# Side-chain changes in a minibinder against Thioredoxin-T

The target was the thioredoxin domain of Drosophila melanogaster Thioredoxin-T: VYPVRNKDDLDQQLILAEDKLVVIDFYADWCGPCKIIAPKLDELAHEYSDRVVVLKVNVDENEDITVEYNVNSMPTFVFIKGGNVLELFVGCNSDKLAKLMEKHAG

The starting design was an 87-residue minibinder: GRSREEVRAAIERVIATLPEEDRRLYSEIFRREYDAFRRENSGLGELSLEGALALLHRFMAAAVLESENVVPLYRRARHALEAFFAQ

The site on the target combined loop residues Trp30, Asp60 and Val71 through Met74 with helical residues Pro33, Glu63, Thr66 and Val67. The binder met it with its third and fourth helices. All structures and binding effects here were computed rather than measured, and may be mistaken.

Each mutant was made from the template, meaning the best design up to that point. The residues changed were always the binder's, and those they touched were the target's.

1. The first mutant had lysine in place of Arg2, alanine in place of Met60 and histidine in place of Tyr74. Arg2 had no steady contact, Met60 and Tyr74 lay against target Trp30, and Tyr74 also touched and hydrogen-bonded to Asp60. Together the changes made predicted binding slightly stronger, and this became the template. Both smaller side chains still reached Trp30, and histidine kept the hydrogen bond, although binder Arg78 lost its bonds to Asp60. The contacts did not explain the gain.

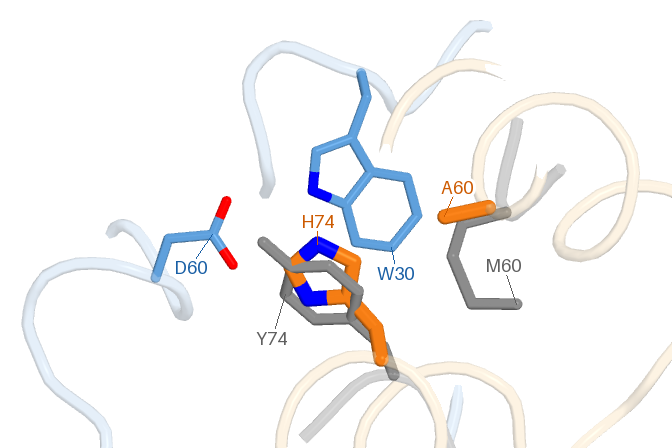
Histidine in place of Tyr74 and alanine in place of Met60, with old side chains gray, new ones orange, and target Trp30 and Asp60 blue. Dashes in these pictures mark polar contacts in a single prediction; only those that persist from model to model count as bonds in the text.

2. Next came isoleucine in place of Pro72, which rested on target Asn72 early in helix 4. The binder's modelled hold loosened sharply. Isoleucine only grazed Asn72, so proline's ring may have supplied both a close fit and a rigid start to the helix.

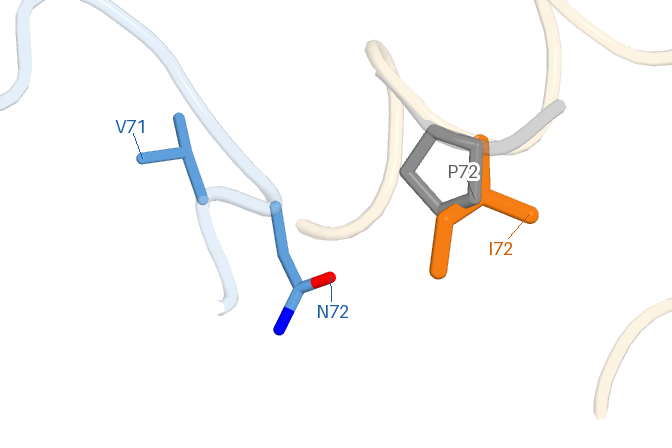
Isoleucine in place of Pro72, beside target Val71 and Asn72.

3. Farther along that helix, asparagine went in place of His79, which hydrogen-bonded to target Glu63. This mutant's affinity was estimated to be far lower than the template's. Asparagine scarcely reached Glu63, probably being too short to keep the bond.

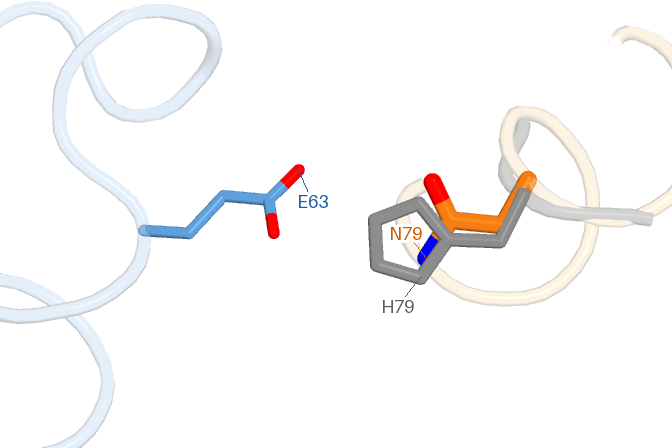
Asparagine in place of His79, with target Glu63.

4. This mutant had tryptophan in place of His74 and isoleucine in place of Arg75. The histidine had touched target Trp30 and bonded to Asp60, while the arginine lay against Glu63. The pair was predicted to disfavor binding. Tryptophan spread over Trp30, Val59 and Asp60 without the hydrogen bond, and isoleucine still met Glu63. Greasier side chains may have suited this acidic patch poorly.

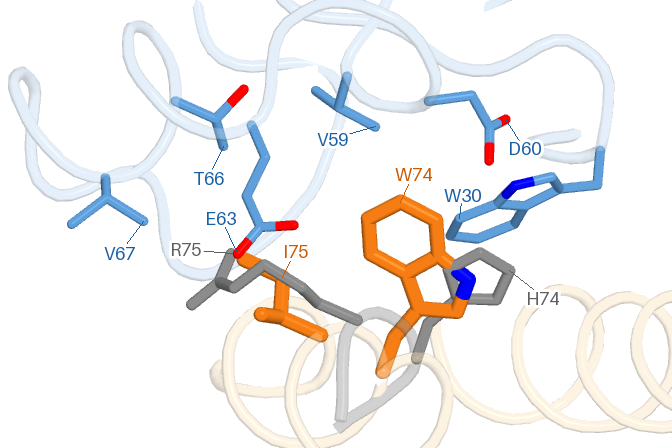
Tryptophan in place of His74 and isoleucine in place of Arg75, with target Trp30, Val59, Asp60 and Glu63.

5. Valine in place of Ala60 came with serine in place of Glu68 and isoleucine in place of Val71. Ala60 had touched target Trp30, Glu68 had brushed Asn72 and Ser73, and binder Val71 had nestled against Asn72 through Met74. In the model, the combination seemed highly unfavorable to binding. Isoleucine additionally reached target Val59, Thr66 and Val71, but binder Pro72 lost its packing and His79 its hydrogen bond. Added bulk may have shifted helix 4.

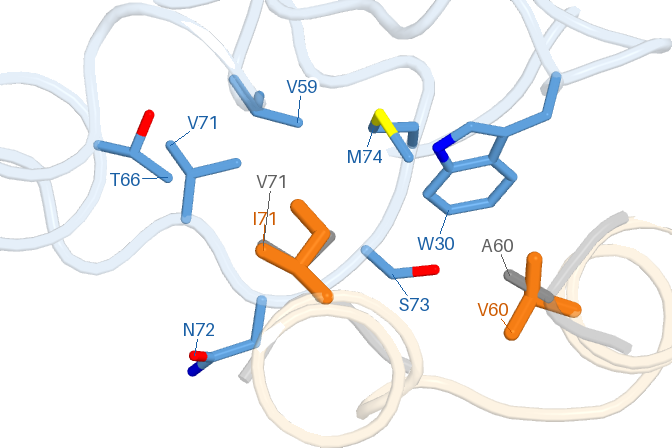
Isoleucine in place of Val71 and valine in place of Ala60, with target Trp30, Val59, Thr66 and Val71 through Met74.

6. Then came phenylalanine in place of His57, tryptophan in place of His74 and aspartate in place of Arg75. Both histidines had touched target Trp30, His74 had bonded to Asp60, and Arg75 had met Glu63. These changes made predicted binding much weaker. The binder could not be placed reliably, so repulsion between aspartate and the acidic patch was only a possible cause.

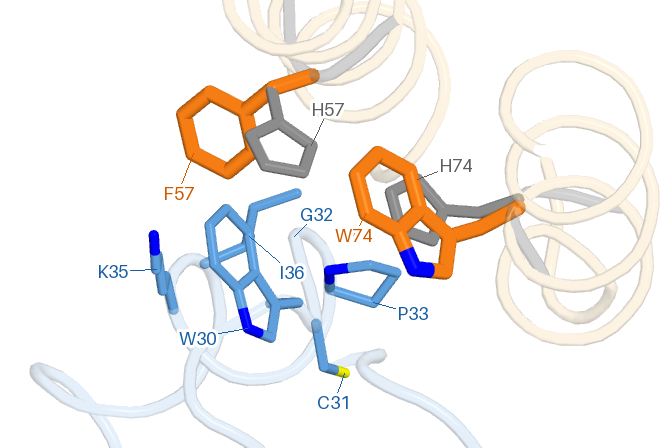
Tryptophan in place of His74 and phenylalanine in place of His57, with the old binder laid onto the new pose near target Trp30 through Pro33.

7. Tyrosine in place of Val71 accompanied histidine in place of Arg78. The valine had sat against target Asn72 through Met74, and the arginine had skimmed Asp60. The computed hold on the target loosened. Tyrosine kept the backbone hydrogen bond to Asn72 and traded Ser73 for Val59 and Thr66, while histidine found no steady partner. This mutant alone could not separate the two effects.

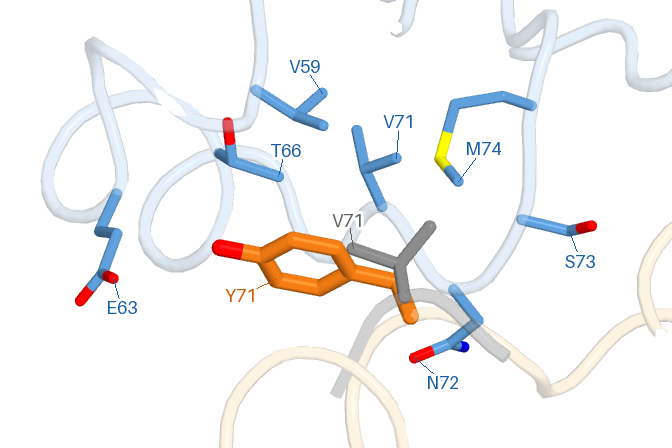
Tyrosine in place of Val71, with target Val59, Thr66, Asn72, Ser73 and Met74.

8. In the loop before helix 4, leucine went in place of Glu68, which lightly touched target Asn72 and Ser73. Affinity was estimated to be lower than the template's. A backbone hydrogen bond to Ser73 appeared, along with extra packing nearby, so the contacts did not account for the loss.

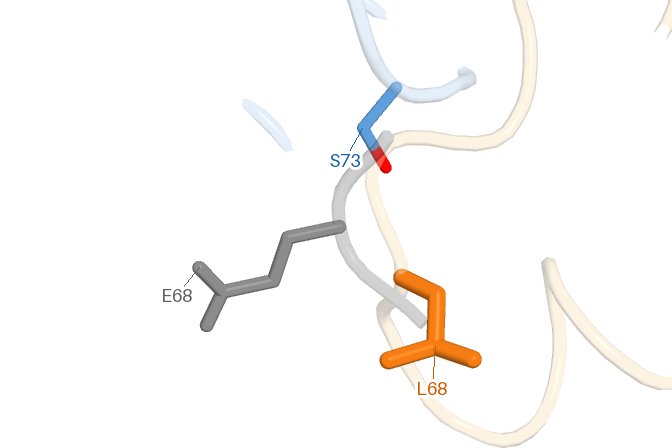
Leucine in place of Glu68, with target Ser73.

9. Histidine in place of Arg78, at the fringe of target Asp60, was now tried alone. It was predicted to disfavor binding strongly. Histidine again made no lasting contact, and binder Pro72 slipped off Asn72. Arginine's charge may have helped even without close contact. The milder loss in mutant 7 suggested that its tyrosine had partly compensated.

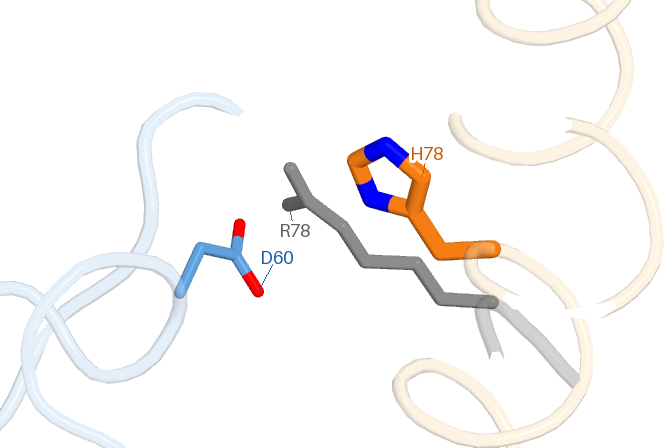
Histidine in place of Arg78, with target Asp60.

10. On helix 3, asparagine went in place of His57, which leaned on target Trp30. In the model this seemed favorable to binding, and the mutant became the template. Asparagine touched the same residue and added no contact. Perhaps a smaller polar group simply fitted better beside the ring.

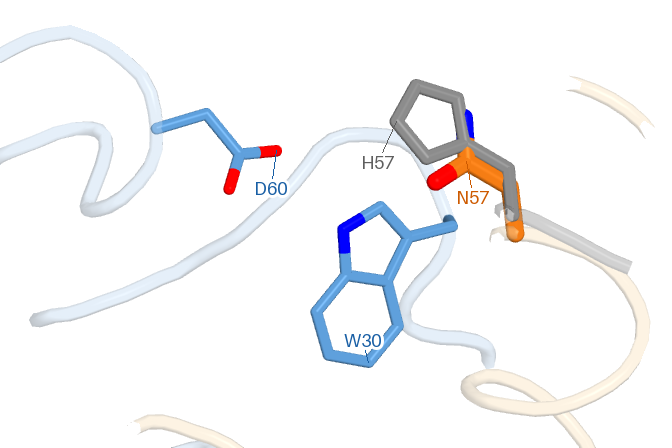
Asparagine in place of His57, with target Trp30 and Asp60.

11. Phenylalanine in place of Val64 was paired with alanine in place of Val71. The first valine had touched target Trp30 and Met74, and the second target Val71 through Met74. The pair made predicted binding much weaker, leaving no trustworthy pose. Crowding at one position or a cavity at the other could have been responsible.

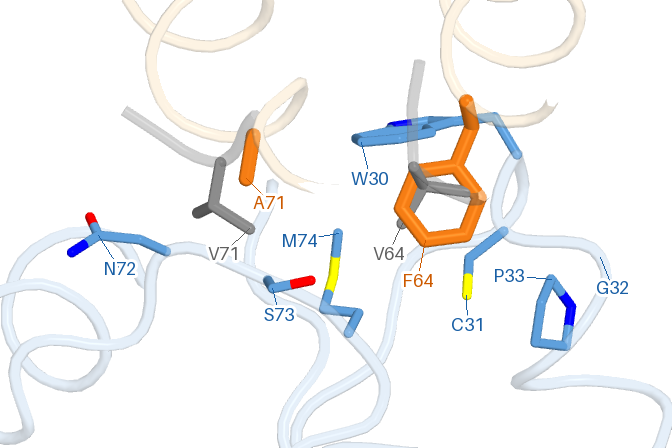
Phenylalanine in place of Val64 and alanine in place of Val71, with target Trp30, Pro33, Asn72 and Met74.

12. This mutant carried valine in place of Asn57 and methionine in place of His74. Both old residues had touched target Trp30, and the histidine had hydrogen-bonded to Trp30 and Asp60. The modelled hold loosened greatly. Both replacements still lay against Trp30, but methionine made neither hydrogen bond, which plausibly contributed.

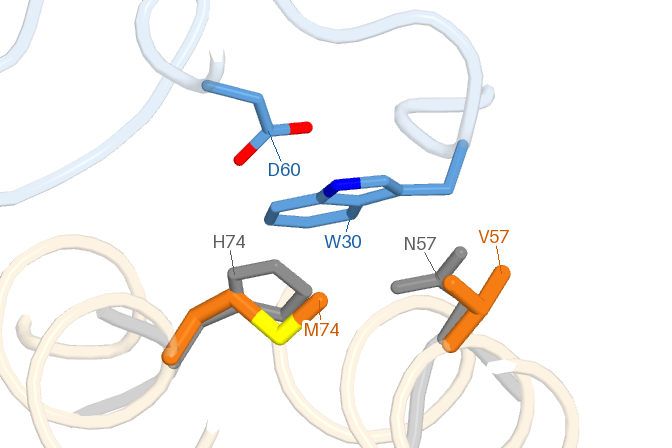
Methionine in place of His74 and valine in place of Asn57, with target Trp30 and Asp60.

13. Glutamate went in place of Asp22, which had no steady contact, and arginine in place of His79, the hydrogen-bond partner of target Glu63. Estimated affinity fell below the template's. Glutamate stayed off the interface, while arginine formed a salt bridge with Glu63. Charge pairing apparently did not make up for histidine's fit, although the change was not isolated.

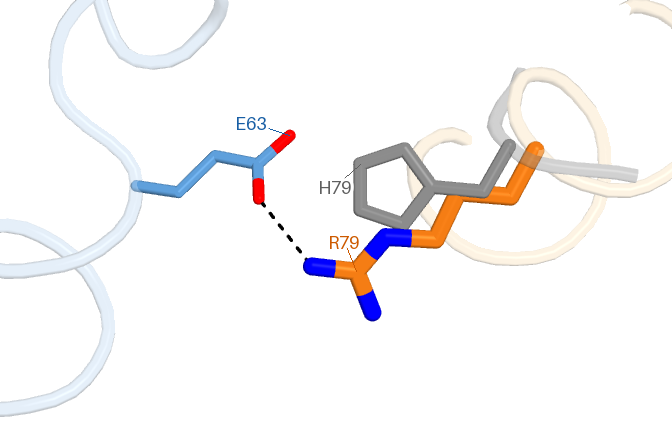
Arginine in place of His79, with target Glu63.

14. Arginine went in place of Leu44, a loop residue without steady contact, and glycine in place of Ala61, which grazed target Trp30. The pair was predicted to favor binding slightly, and both changes entered the template. The contacts were essentially unchanged and offered no explanation.

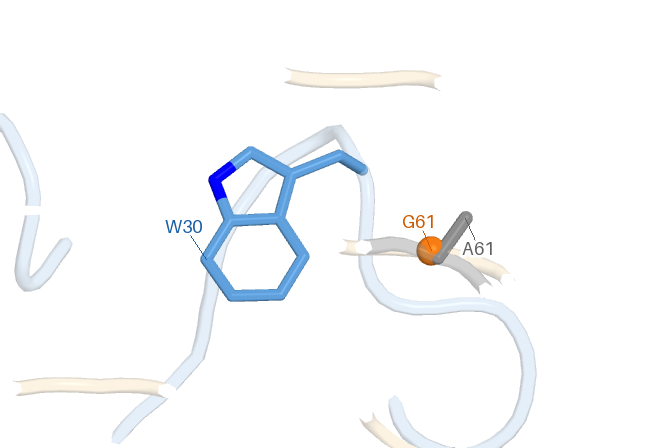
Glycine in place of Ala61, with target Trp30.

15. Tyrosine in place of Asn57 came with histidine in place of Asn69 and tyrosine in place of His74. Asn57 had touched target Trp30, Asn69 had brushed Asn72, and His74 had bonded to Trp30 and Asp60. The set seemed very unfavorable to computed binding. Tyr74 kept both hydrogen bonds, but binder Val70 left Trp30 and binder Val71 left target Val71. The larger rings may have displaced their neighbors.

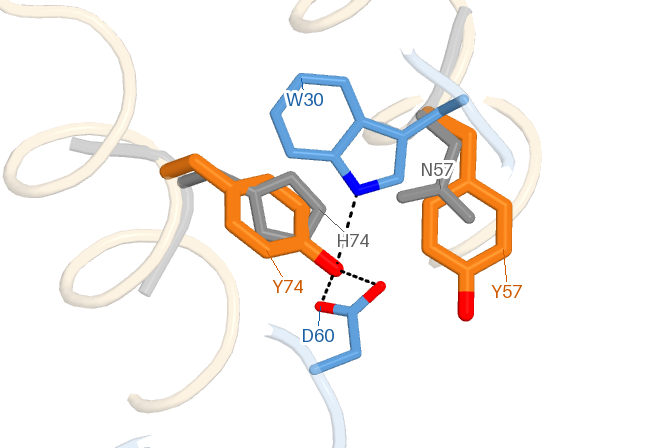
Tyrosine in place of both His74 and Asn57, with target Trp30 and Asp60.

16. Methionine in place of Ala60 and tyrosine in place of His74 restored two starting residues. Both outgoing side chains had touched target Trp30, with histidine bonding to it and to Asp60. The predicted hold loosened sharply. Tyrosine bonded only to Asp60, and binder Val64 lost target Met74, again suggesting too much bulk around Trp30.

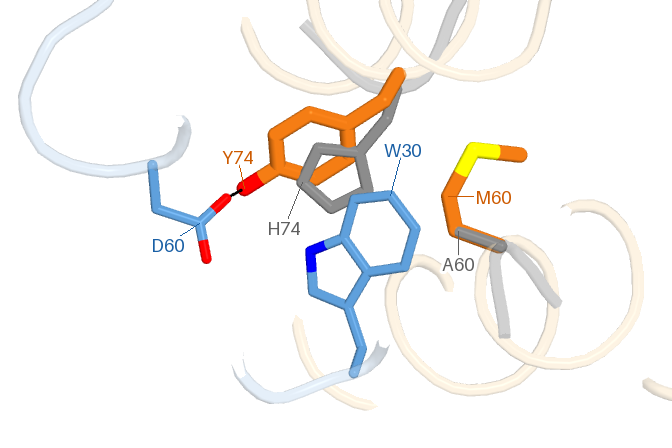
Tyrosine in place of His74 and methionine in place of Ala60, with target Trp30 and Asp60.

The best design was mutant 14, which carried Lys2, Arg44, Asn57, Ala60, Gly61 and His74 and was predicted to bind far better than the start: GKSREEVRAAIERVIATLPEEDRRLYSEIFRREYDAFRRENSGRGELSLEGALALLNRFAGAAVLESENVVPLHRRARHALEAFFAQ

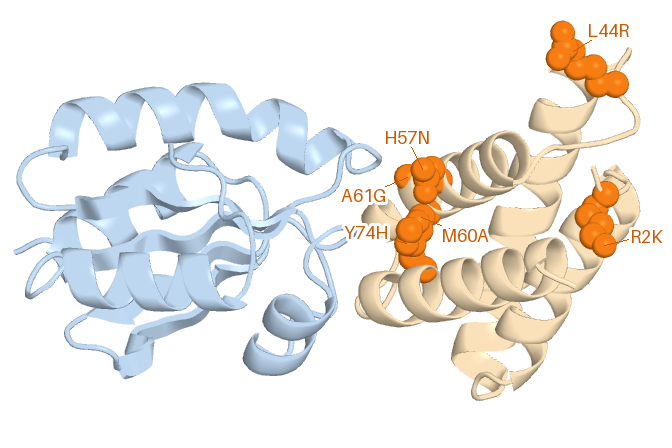
The final complex, with the target pale blue, the binder pale orange and side chains that differ from the start as orange spheres.

So what did this target want? Around its Trp30, the predictions favored compact binder residues: Asn57, Ala60, Val64, Val70 and a His74 that hydrogen-bonded to both Trp30 and Asp60. Of these, only Asn57 was tested alone. Along the target's Asn72 loop, they favored backbone hydrogen bonds from binder Val70 and Val71, followed by Pro72. Facing target Asp60 and Glu63, they favored keeping binder Arg78 and His79, and probably Arg75.

The predictions argued against adding bulk around Trp30, shortening the side chains that reached the acidic patch, or putting greasy or acidic groups there. Extra contacts alone were a poor guide to predicted affinity.